# Interface substitutions in an antibody Fv modelled against CsbD

The target was general stress protein CsbD from Celeribacter: MRWSSIEDKWFRFKSKAKQEWGALSDAQLDEIAGDRDRLEREIAATYGKTPDEVRFDVSSWKERVAVA

The starting Fv, numbered sequentially along each chain, was: VH: EVQLVESGGGLVQPGGSLRLSCAASGFTFSSYYIHWVRQSPGKGLEWVARIRAASNSKRYADSVKGRFTISADTSKNTAYLQMNSLRAEDTAIYYCSRSLSSIGNYFDYWGQGTLVTVSS VL: DIQMTQSPILLSASVGDRVTITCRASQDIEDDLAWYQQRTNGSPRLLIYSASTLQSGVPSRFSGSRSGTDFTLTISSLQPEDEADYYCQQDHNSLLTFGAGTKVEIK

A model of the two together, with the target as the first chain:
Amino acid sequence: MRWSSIEDKWFRFKSKAKQEWGALSDAQLDEIAGDRDRLEREIAATYGKTPDEVRFDVSSWKERVAVA
Amino acid sequence: EVQLVESGGGLVQPGGSLRLSCAASGFTFSSYYIHWVRQSPGKGLEWVARIRAASNSKRYADSVKGRFTISADTSKNTAYLQMNSLRAEDTAIYYCSRSLSSIGNYFDYWGQGTLVTVSS
Amino acid sequence: DIQMTQSPILLSASVGDRVTITCRASQDIEDDLAWYQQRTNGSPRLLIYSASTLQSGVPSRFSGSRSGTDFTLTISSLQPEDEADYYCQQDHNSLLTFGAGTKVEIK
Repeated sequence: MRWSSIEDKWFRFKSKAKQEWGALSDAQLDEIAGDRDRLEREIAATYGKTPDEVRFDVSSWKERVAVA
Repeated sequence: EVQLVESGGGLVQPGGSLRLSCAASGFTFSSYYIHWVRQSPGKGLEWVARIRAASNSKRYADSVKGRFTISADTSKNTAYLQMNSLRAEDTAIYYCSRSLSSIGNYFDYWGQGTLVTVSS
Repeated sequence: DIQMTQSPILLSASVGDRVTITCRASQDIEDDLAWYQQRTNGSPRLLIYSASTLQSGVPSRFSGSRSGTDFTLTISSLQPEDEADYYCQQDHNSLLTFGAGTKVEIK
């Protein structure tokens, strides 16, 4: 799955993102609006992870939601 | 046959406005992203904005936020770029292009371009 | 922002030569890269998308590959009509960025 599909359908994918990163608020997910860089920054800040760790986590999540 | 045809370019003074049009044919207009991409000697190719009419999904480059507005009229298969508060650095050839989100934001068709010159 | 660094800026080659153009991303972008050709006075033309997938109607002498954050466009046997500027473009994030381009000229 391409990130462009996730961005285009963010209203469907934001609940799945909430399941993965439960510490992100609904308001944060709405403001992210499918912007991959913003999602990664919010995860890094909220979970205290490095940029490389978050890029890996988001890439893995993207592949898991494609199969679902 | 897929076609994208830009129009509305011209000479304008700094601070002025122009509206560009991108007339589309040969595909399901509302299902594709329509993009504006500009090209100048100083900055090369630069993505400007995109819209997908079916979802009313819009994005802008930081360099144009607050000054440019992208829109679409599905009854005319036409996308528009309203450019306000124009600056010399907005001088470029403006292309419209398309992408399908399931494939990615790769521009498989481009128009011929329309020249915008911003000069005092 | 994701920066795309192309090299070389200018490449001179003869008809029949194997030509390789490189684009390096400033971070991991997976396969999220396209290559475009632009001939003098023409619009860009998509050659390769998803790093290595050949666009329909593009001659098979064009190919793309990835090694980490380094991406290459290869022309296996340069033809006169391949004289053009070549650009890479990333689609990893919401801010689509292009490389500065490589001019390929026939000597």

All complexes were modelled, and every binding outcome drawn from them was a prediction rather than a measurement.

## VH R52->Y + VH Y106->G + VL D31->I

VH R52 (CDR-H2) packed against target D8 and formed a salt bridge with it. VH Y106 (CDR-H3) hydrogen-bonded to target R2, which VL D31 (CDR-L1) only grazed. The mutant underperformed the starting design severely in silico and could not be placed reliably on the target. Losing polar partners for both D8 and R2 was a plausible cause, although no substitution was isolated.

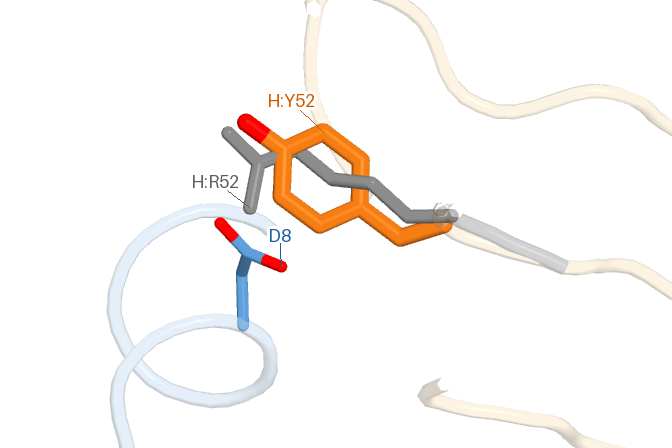
VH R52->Y beside target D8, overlaid on the earlier pose, with the old side chain gray, the new one orange and the target blue. The close-ups each come from a single predicted structure, whose polar contacts are dashed; the text follows the consensus of the predictions, so the two can differ.

## VH S55->A + VH G104->L + VL S94->D

VH S55 (CDR-H2) hydrogen-bonded to target D8, and VH G104 (CDR-H3) brushed target R2 and S4. VL S94 (CDR-L3) hydrogen-bonded to target E7 and rested against D35. Together the substitutions were predicted to be very harmful, leaving no credible binding mode. An aspartate beside those acidic residues may have been repelled, but the lost VH hydroxyl or the bulky leucine could also have contributed.

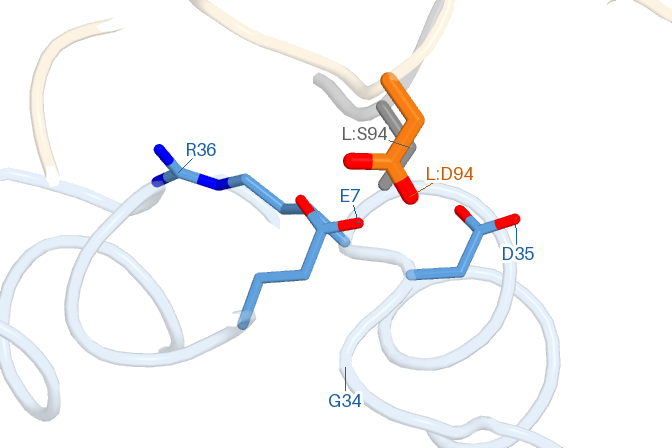
VL S94->D overlaid on the earlier pose, near target E7, G34, D35 and R36.

## VH R50->E + VH S55->N + VL H92->W

VH R50 (CDR-H2) formed a salt bridge with target E7, and VH S55 hydrogen-bonded to target D8. VL H92 (CDR-L3) lay against target R36 and hydrogen-bonded to it. In silico, this mutant underperformed by a wide margin, and its placement was uncertain. The charge reversal facing E7 was the most obvious suspect, though it was never tested alone.

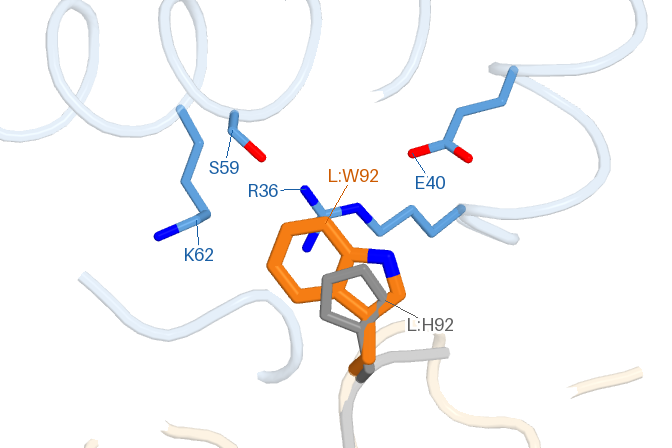
VL H92->W overlaid on the earlier pose, with target R36, E40, S59 and K62.

## VH S55->I

Here only VH S55, with its hydrogen bond to target D8, was replaced. The mutant outperformed the starting design in silico and became the incumbent. Isoleucine gave up the hydrogen bond and packed against D8 instead. Since VH Y33, R52 and S101 already offered that aspartate polar partners, close nonpolar contact was probably worth more than another hydroxyl.

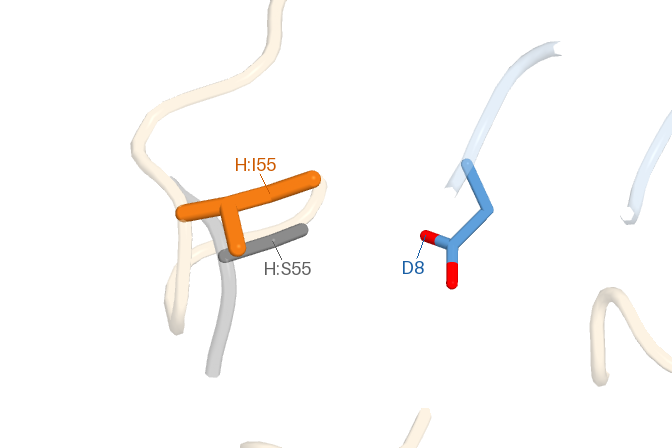
VH S55->I beside target D8.

## VL S94->K

In the incumbent, VL S94 hydrogen-bonded to target E7. Lysine was predicted to be strongly harmful, and no dependable pose emerged. A positive charge might have seemed suited to E7, but aspartate had also fared badly here in a combined mutant. The site may therefore have required a small, neutral hydrogen-bonding group more than either charge.

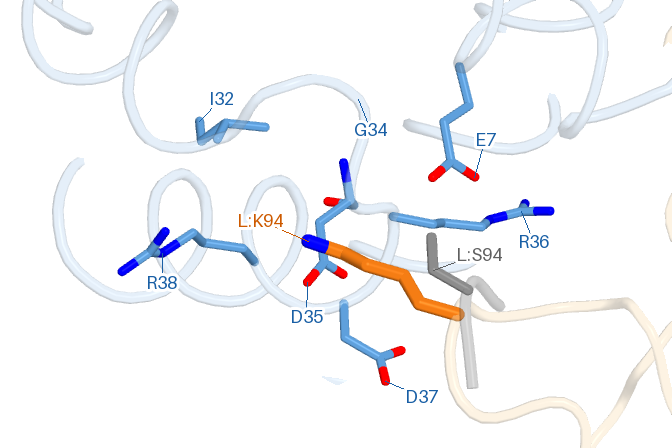
VL S94->K overlaid on the earlier pose, among target residues including E7, D35, R36 and R38.

## VL D32->Q

VL D32 (CDR-L1) formed a salt bridge with R2, in the target's N-terminal loop. The mutant underperformed the incumbent markedly in silico, with no trustworthy arrangement of the complex. Glutamine could still hydrogen-bond but was longer and uncharged, which suggested that the ion pair with R2 was an important anchor.

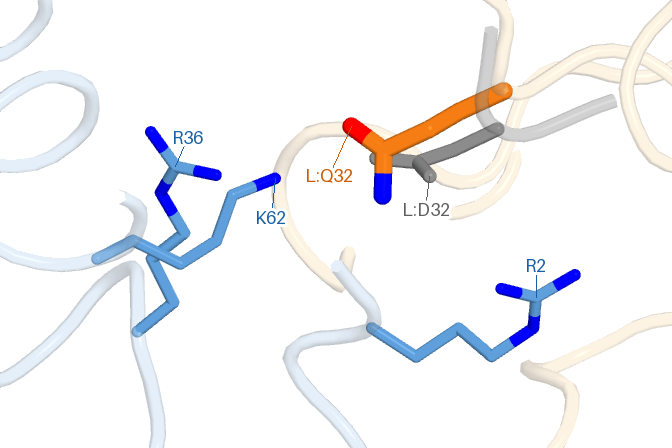
VL D32->Q with target R2, R36 and K62.

## VH I55->S + VH L100->S

VH I55 packed against target D8, whereas VH L100 (CDR-H3) made no consistent contact with the target. The pair was predicted to be very harmful, and the pose became unreliable. The reversion presumably surrendered the earlier gain, but the starting design had docked with serine at VH 55. That implicated the loss of VH L100, which may have supported the shape of CDR-H3.

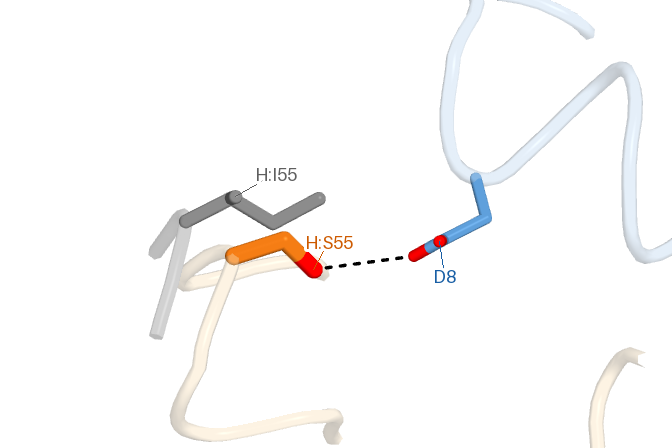
VH I55->S beside target D8.

## VH S102->P + VL D31->N + VL D91->L

All three residues were in marginal contact: VH S102 (CDR-H3) with target R2 and S5, VL D31 with target R2, and VL D91 (CDR-L3) with target S4. The mutant fell far short of the incumbent in silico and lacked a well-defined binding mode. Such light contacts did not explain the result. Proline may have distorted CDR-H3, or the loss of acidic groups may have reduced attraction to R2.

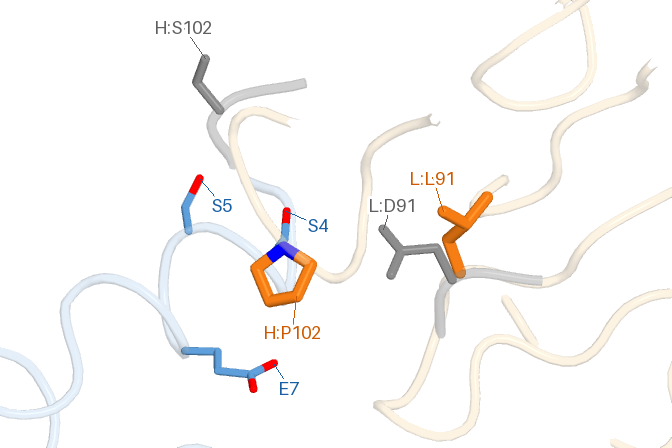
VH S102->P + VL D91->L overlaid on the earlier pose, near target S4, S5 and E7.

## VH A54->G + VH I103->H

VH A54 (CDR-H2) had no persistent target contact, and VH I103 (CDR-H3) only skimmed target R2. These substitutions were predicted to be highly harmful. Glycine likewise stayed clear of the target, and histidine still skimmed R2. Elsewhere, VL D1 came close to the like-charged target D37. That may have cost something, but the contacts offered little explanation for so large a decline.

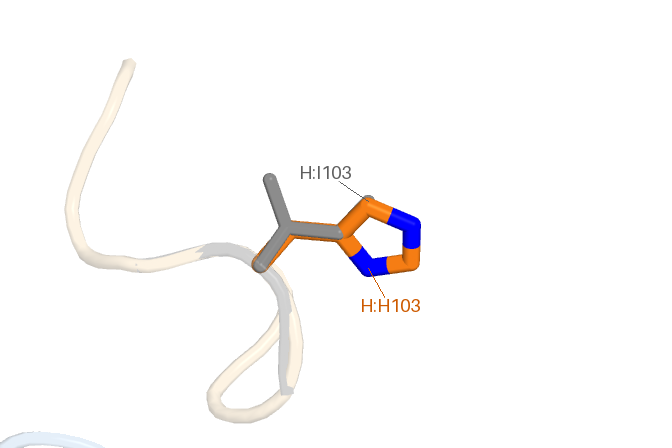
VH I103->H, with no target residue near enough to be drawn.

## VH G104->E + VL E30->R + VL D32->Y

VH G104 brushed target R2 and S4, and VL D32 paired with target R2. VL E30 (CDR-L1) formed salt bridges with target R36 and K62 and hydrogen-bonded to S59, while lying near the acidic E63. The mutant underperformed heavily in silico and could not be positioned with confidence. CDR-L1 had probably lost its charge complementarity, with arginine now facing basic residues and R2 deprived of the aspartate that glutamine had already failed to replace.

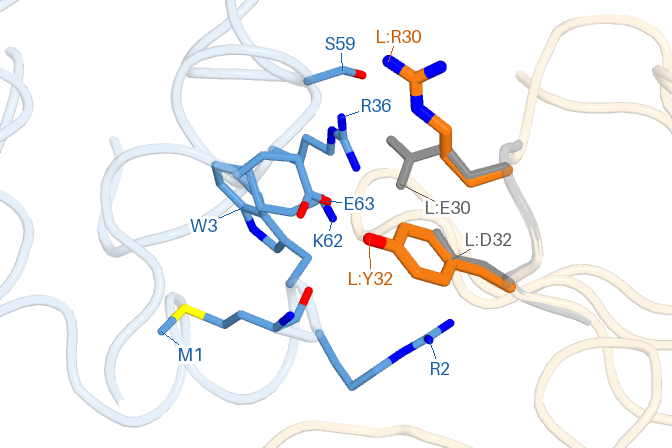
VL E30->R + VL D32->Y overlaid on the earlier pose, with target residues including R2, R36, S59, K62 and E63.

## VH Y33->R + VH I55->G

VH Y33 (CDR-H1) hydrogen-bonded to target D8, and both it and VH I55 packed against that residue. The combination was predicted to be severely harmful, yielding no convincing pose. Glycine removed the isoleucine's packing and may have loosened CDR-H2. The arginine's own effect could not be read from this mutant.

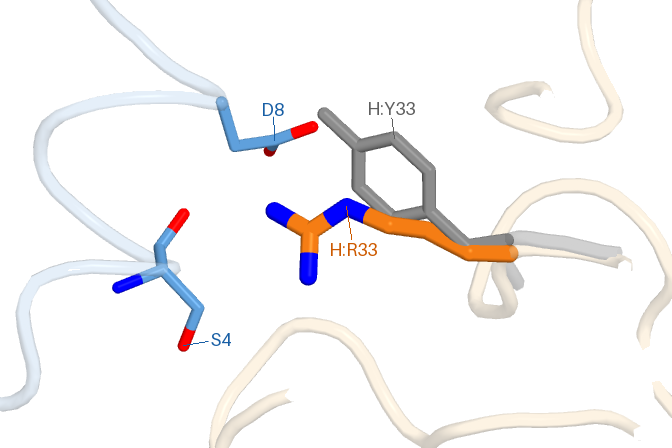
VH Y33->R overlaid on the earlier pose, near target S4 and D8.

## VH Y33->R + VH S102->E + VL H92->Y

VH Y33 engaged target D8 as before, and VH S102 grazed target R2 and S5. VL H92 packed against and hydrogen-bonded to target R36. This mutant outperformed the incumbent in silico and replaced it.

VH R33 formed salt bridges with target E7 and D8, packed against S4 and hydrogen-bonded to its backbone. VL Y92 kept the packing on target R36 and reached E40 with a hydrogen bond, while VH E102 only brushed target R2. The VH I103 backbone gained a hydrogen bond to R2, although VH S101 lost a backbone hydrogen bond to target S5 and its packing on D8.

Arginine plausibly suited the adjacent acids, and tyrosine could combine ring packing with a longer polar reach, but neither could be credited alone. That arginine was accommodated here also pointed to VH I55->G as the likelier liability in the preceding mutant.

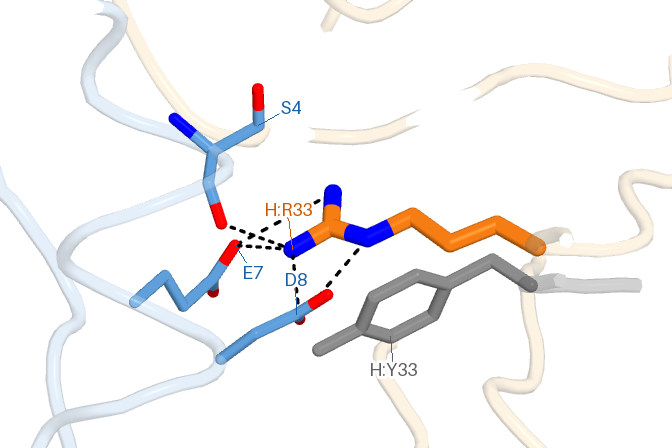
VH Y33->R with target S4, E7 and D8.

## VH G104->T + VL S50->R

VH G104 lightly touched target R2 and S4, as VL S50 (CDR-L2) did target R2. The predicted effect was very harmful, and the complex had no reliable pose. A new arginine could have repelled R2. Alternatively, CDR-H3 may have needed glycine's small size or flexibility, since leucine, glutamate and now threonine at VH 104 had all appeared in poor mutants, though never alone.

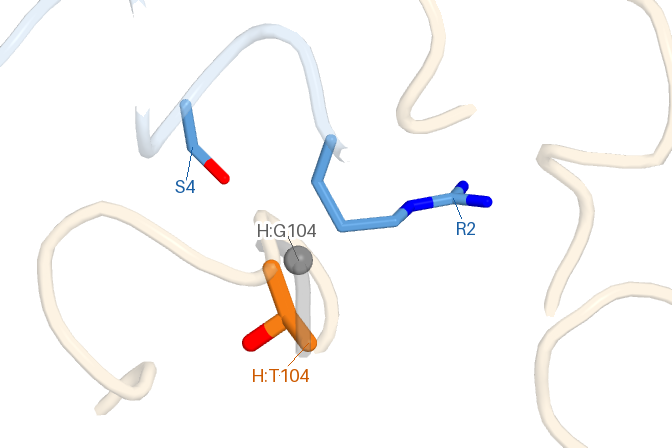
VH G104->T overlaid on the earlier pose, near target R2 and S4.

## VH R52->N + VH N105->D

VH R52 formed a salt bridge with target D8, and VH N105 (CDR-H3) made glancing contact with target S4. The pair was predicted to be helpful and was carried forward in the new incumbent.

VH N52 hydrogen-bonded to D8, while VH D105 sat near the like-charged target E7. Across the interface, VL D32 now packed against target R2, VL D91 gained a salt bridge to it, and the VL Y92 backbone hydrogen-bonded to target R36. With VH R33 already pairing with D8, a smaller neutral residue at VH 52 may have relieved crowding between arginines and let VL settle closer. The separate contributions remained unresolved.

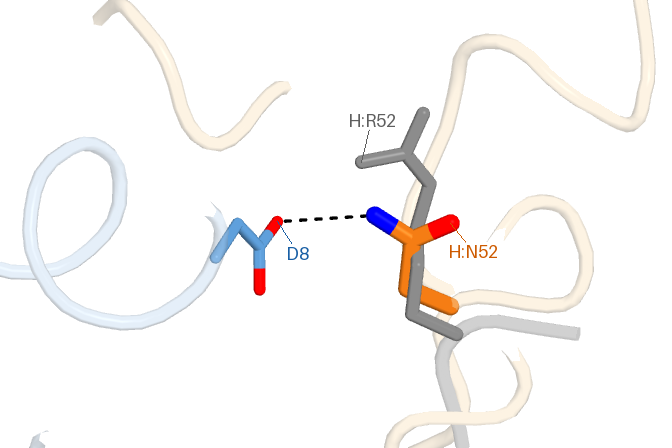
VH R52->N beside target D8.

## VH I55->V

VH I55 still packed against target D8. Although valine was only one carbon smaller, the mutant greatly underperformed the incumbent in silico. VH V55 scarcely reached D8, and VH N52 now packed against it. VH R33 gained hydrogen bonds to target S4 and S5 but lost its salt bridge with E7, and VH S101 lost its packing and backbone hydrogen bond to S4. Valine offered neither isoleucine's reach nor serine's hydroxyl, which apparently allowed the neighboring contacts to shift.

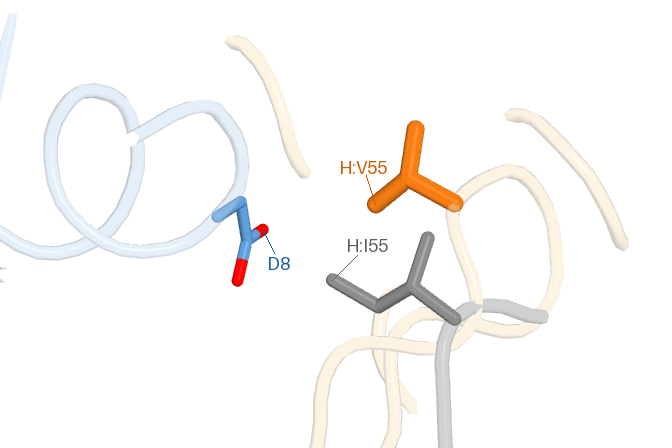
VH I55->V beside target D8.

## The resulting design and the preferences of the target

The best design carried VH Y33->R + VH R52->N + VH S55->I + VH S102->E + VH N105->D + VL H92->Y. It far outperformed the starting Fv in silico, with a confidently modelled interface.

Its sequence was: VH: EVQLVESGGGLVQPGGSLRLSCAASGFTFSSYRIHWVRQSPGKGLEWVARINAAINSKRYADSVKGRFTISADTSKNTAYLQMNSLRAEDTAIYYCSRSLSEIGDYFDYWGQGTLVTVSS VL: DIQMTQSPILLSASVGDRVTITCRASQDIEDDLAWYQQRTNGSPRLLIYSASTLQSGVPSRFSGSRSGTDFTLTISSLQPEDEADYYCQQDYNSLLTFGAGTKVEIK

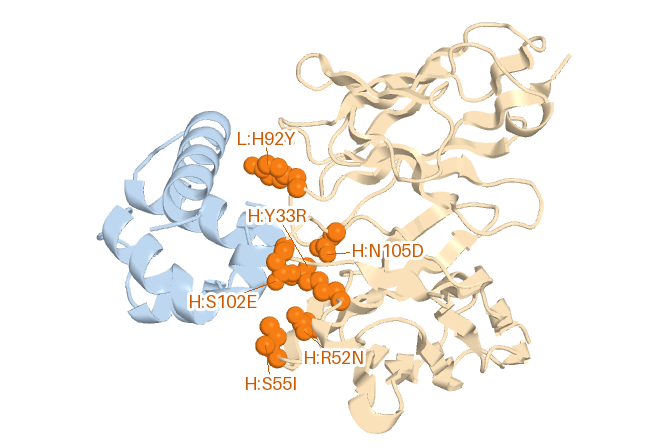
The whole final complex, with the target pale blue, the binder pale orange and the side chains that differ from the start as orange spheres.

Against the helix bearing target S4, S5, E7 and D8, the predictions favored basic and hydrogen-bonding groups. Arginines at VH 33, 50 and 59 paired with E7, supported by a small hydroxyl at VL 94. D8 was met by VH R33, the neutral donors VH N52 and S101, and an isoleucine at VH 55 long enough to pack against it.

Against the target's basic residues, the predictions favored acids: VL D32 and D91 for R2, and VL E30 for R36 and K62. A tyrosine at VL 92 covered target R36 and reached E40, while VL N93 provided a polar partner for target D37.

The clearest things to avoid, each predicted to be harmful alone, were shortening VH I55 to valine, neutralizing VL D32 with glutamine and placing lysine at VL 94. Combined mutants argued more tentatively against reversing the charges of VH R50 or VL E30, adding arginine near target R2, and disturbing VH L100 or G104, which appeared to matter despite making little or no contact with the target.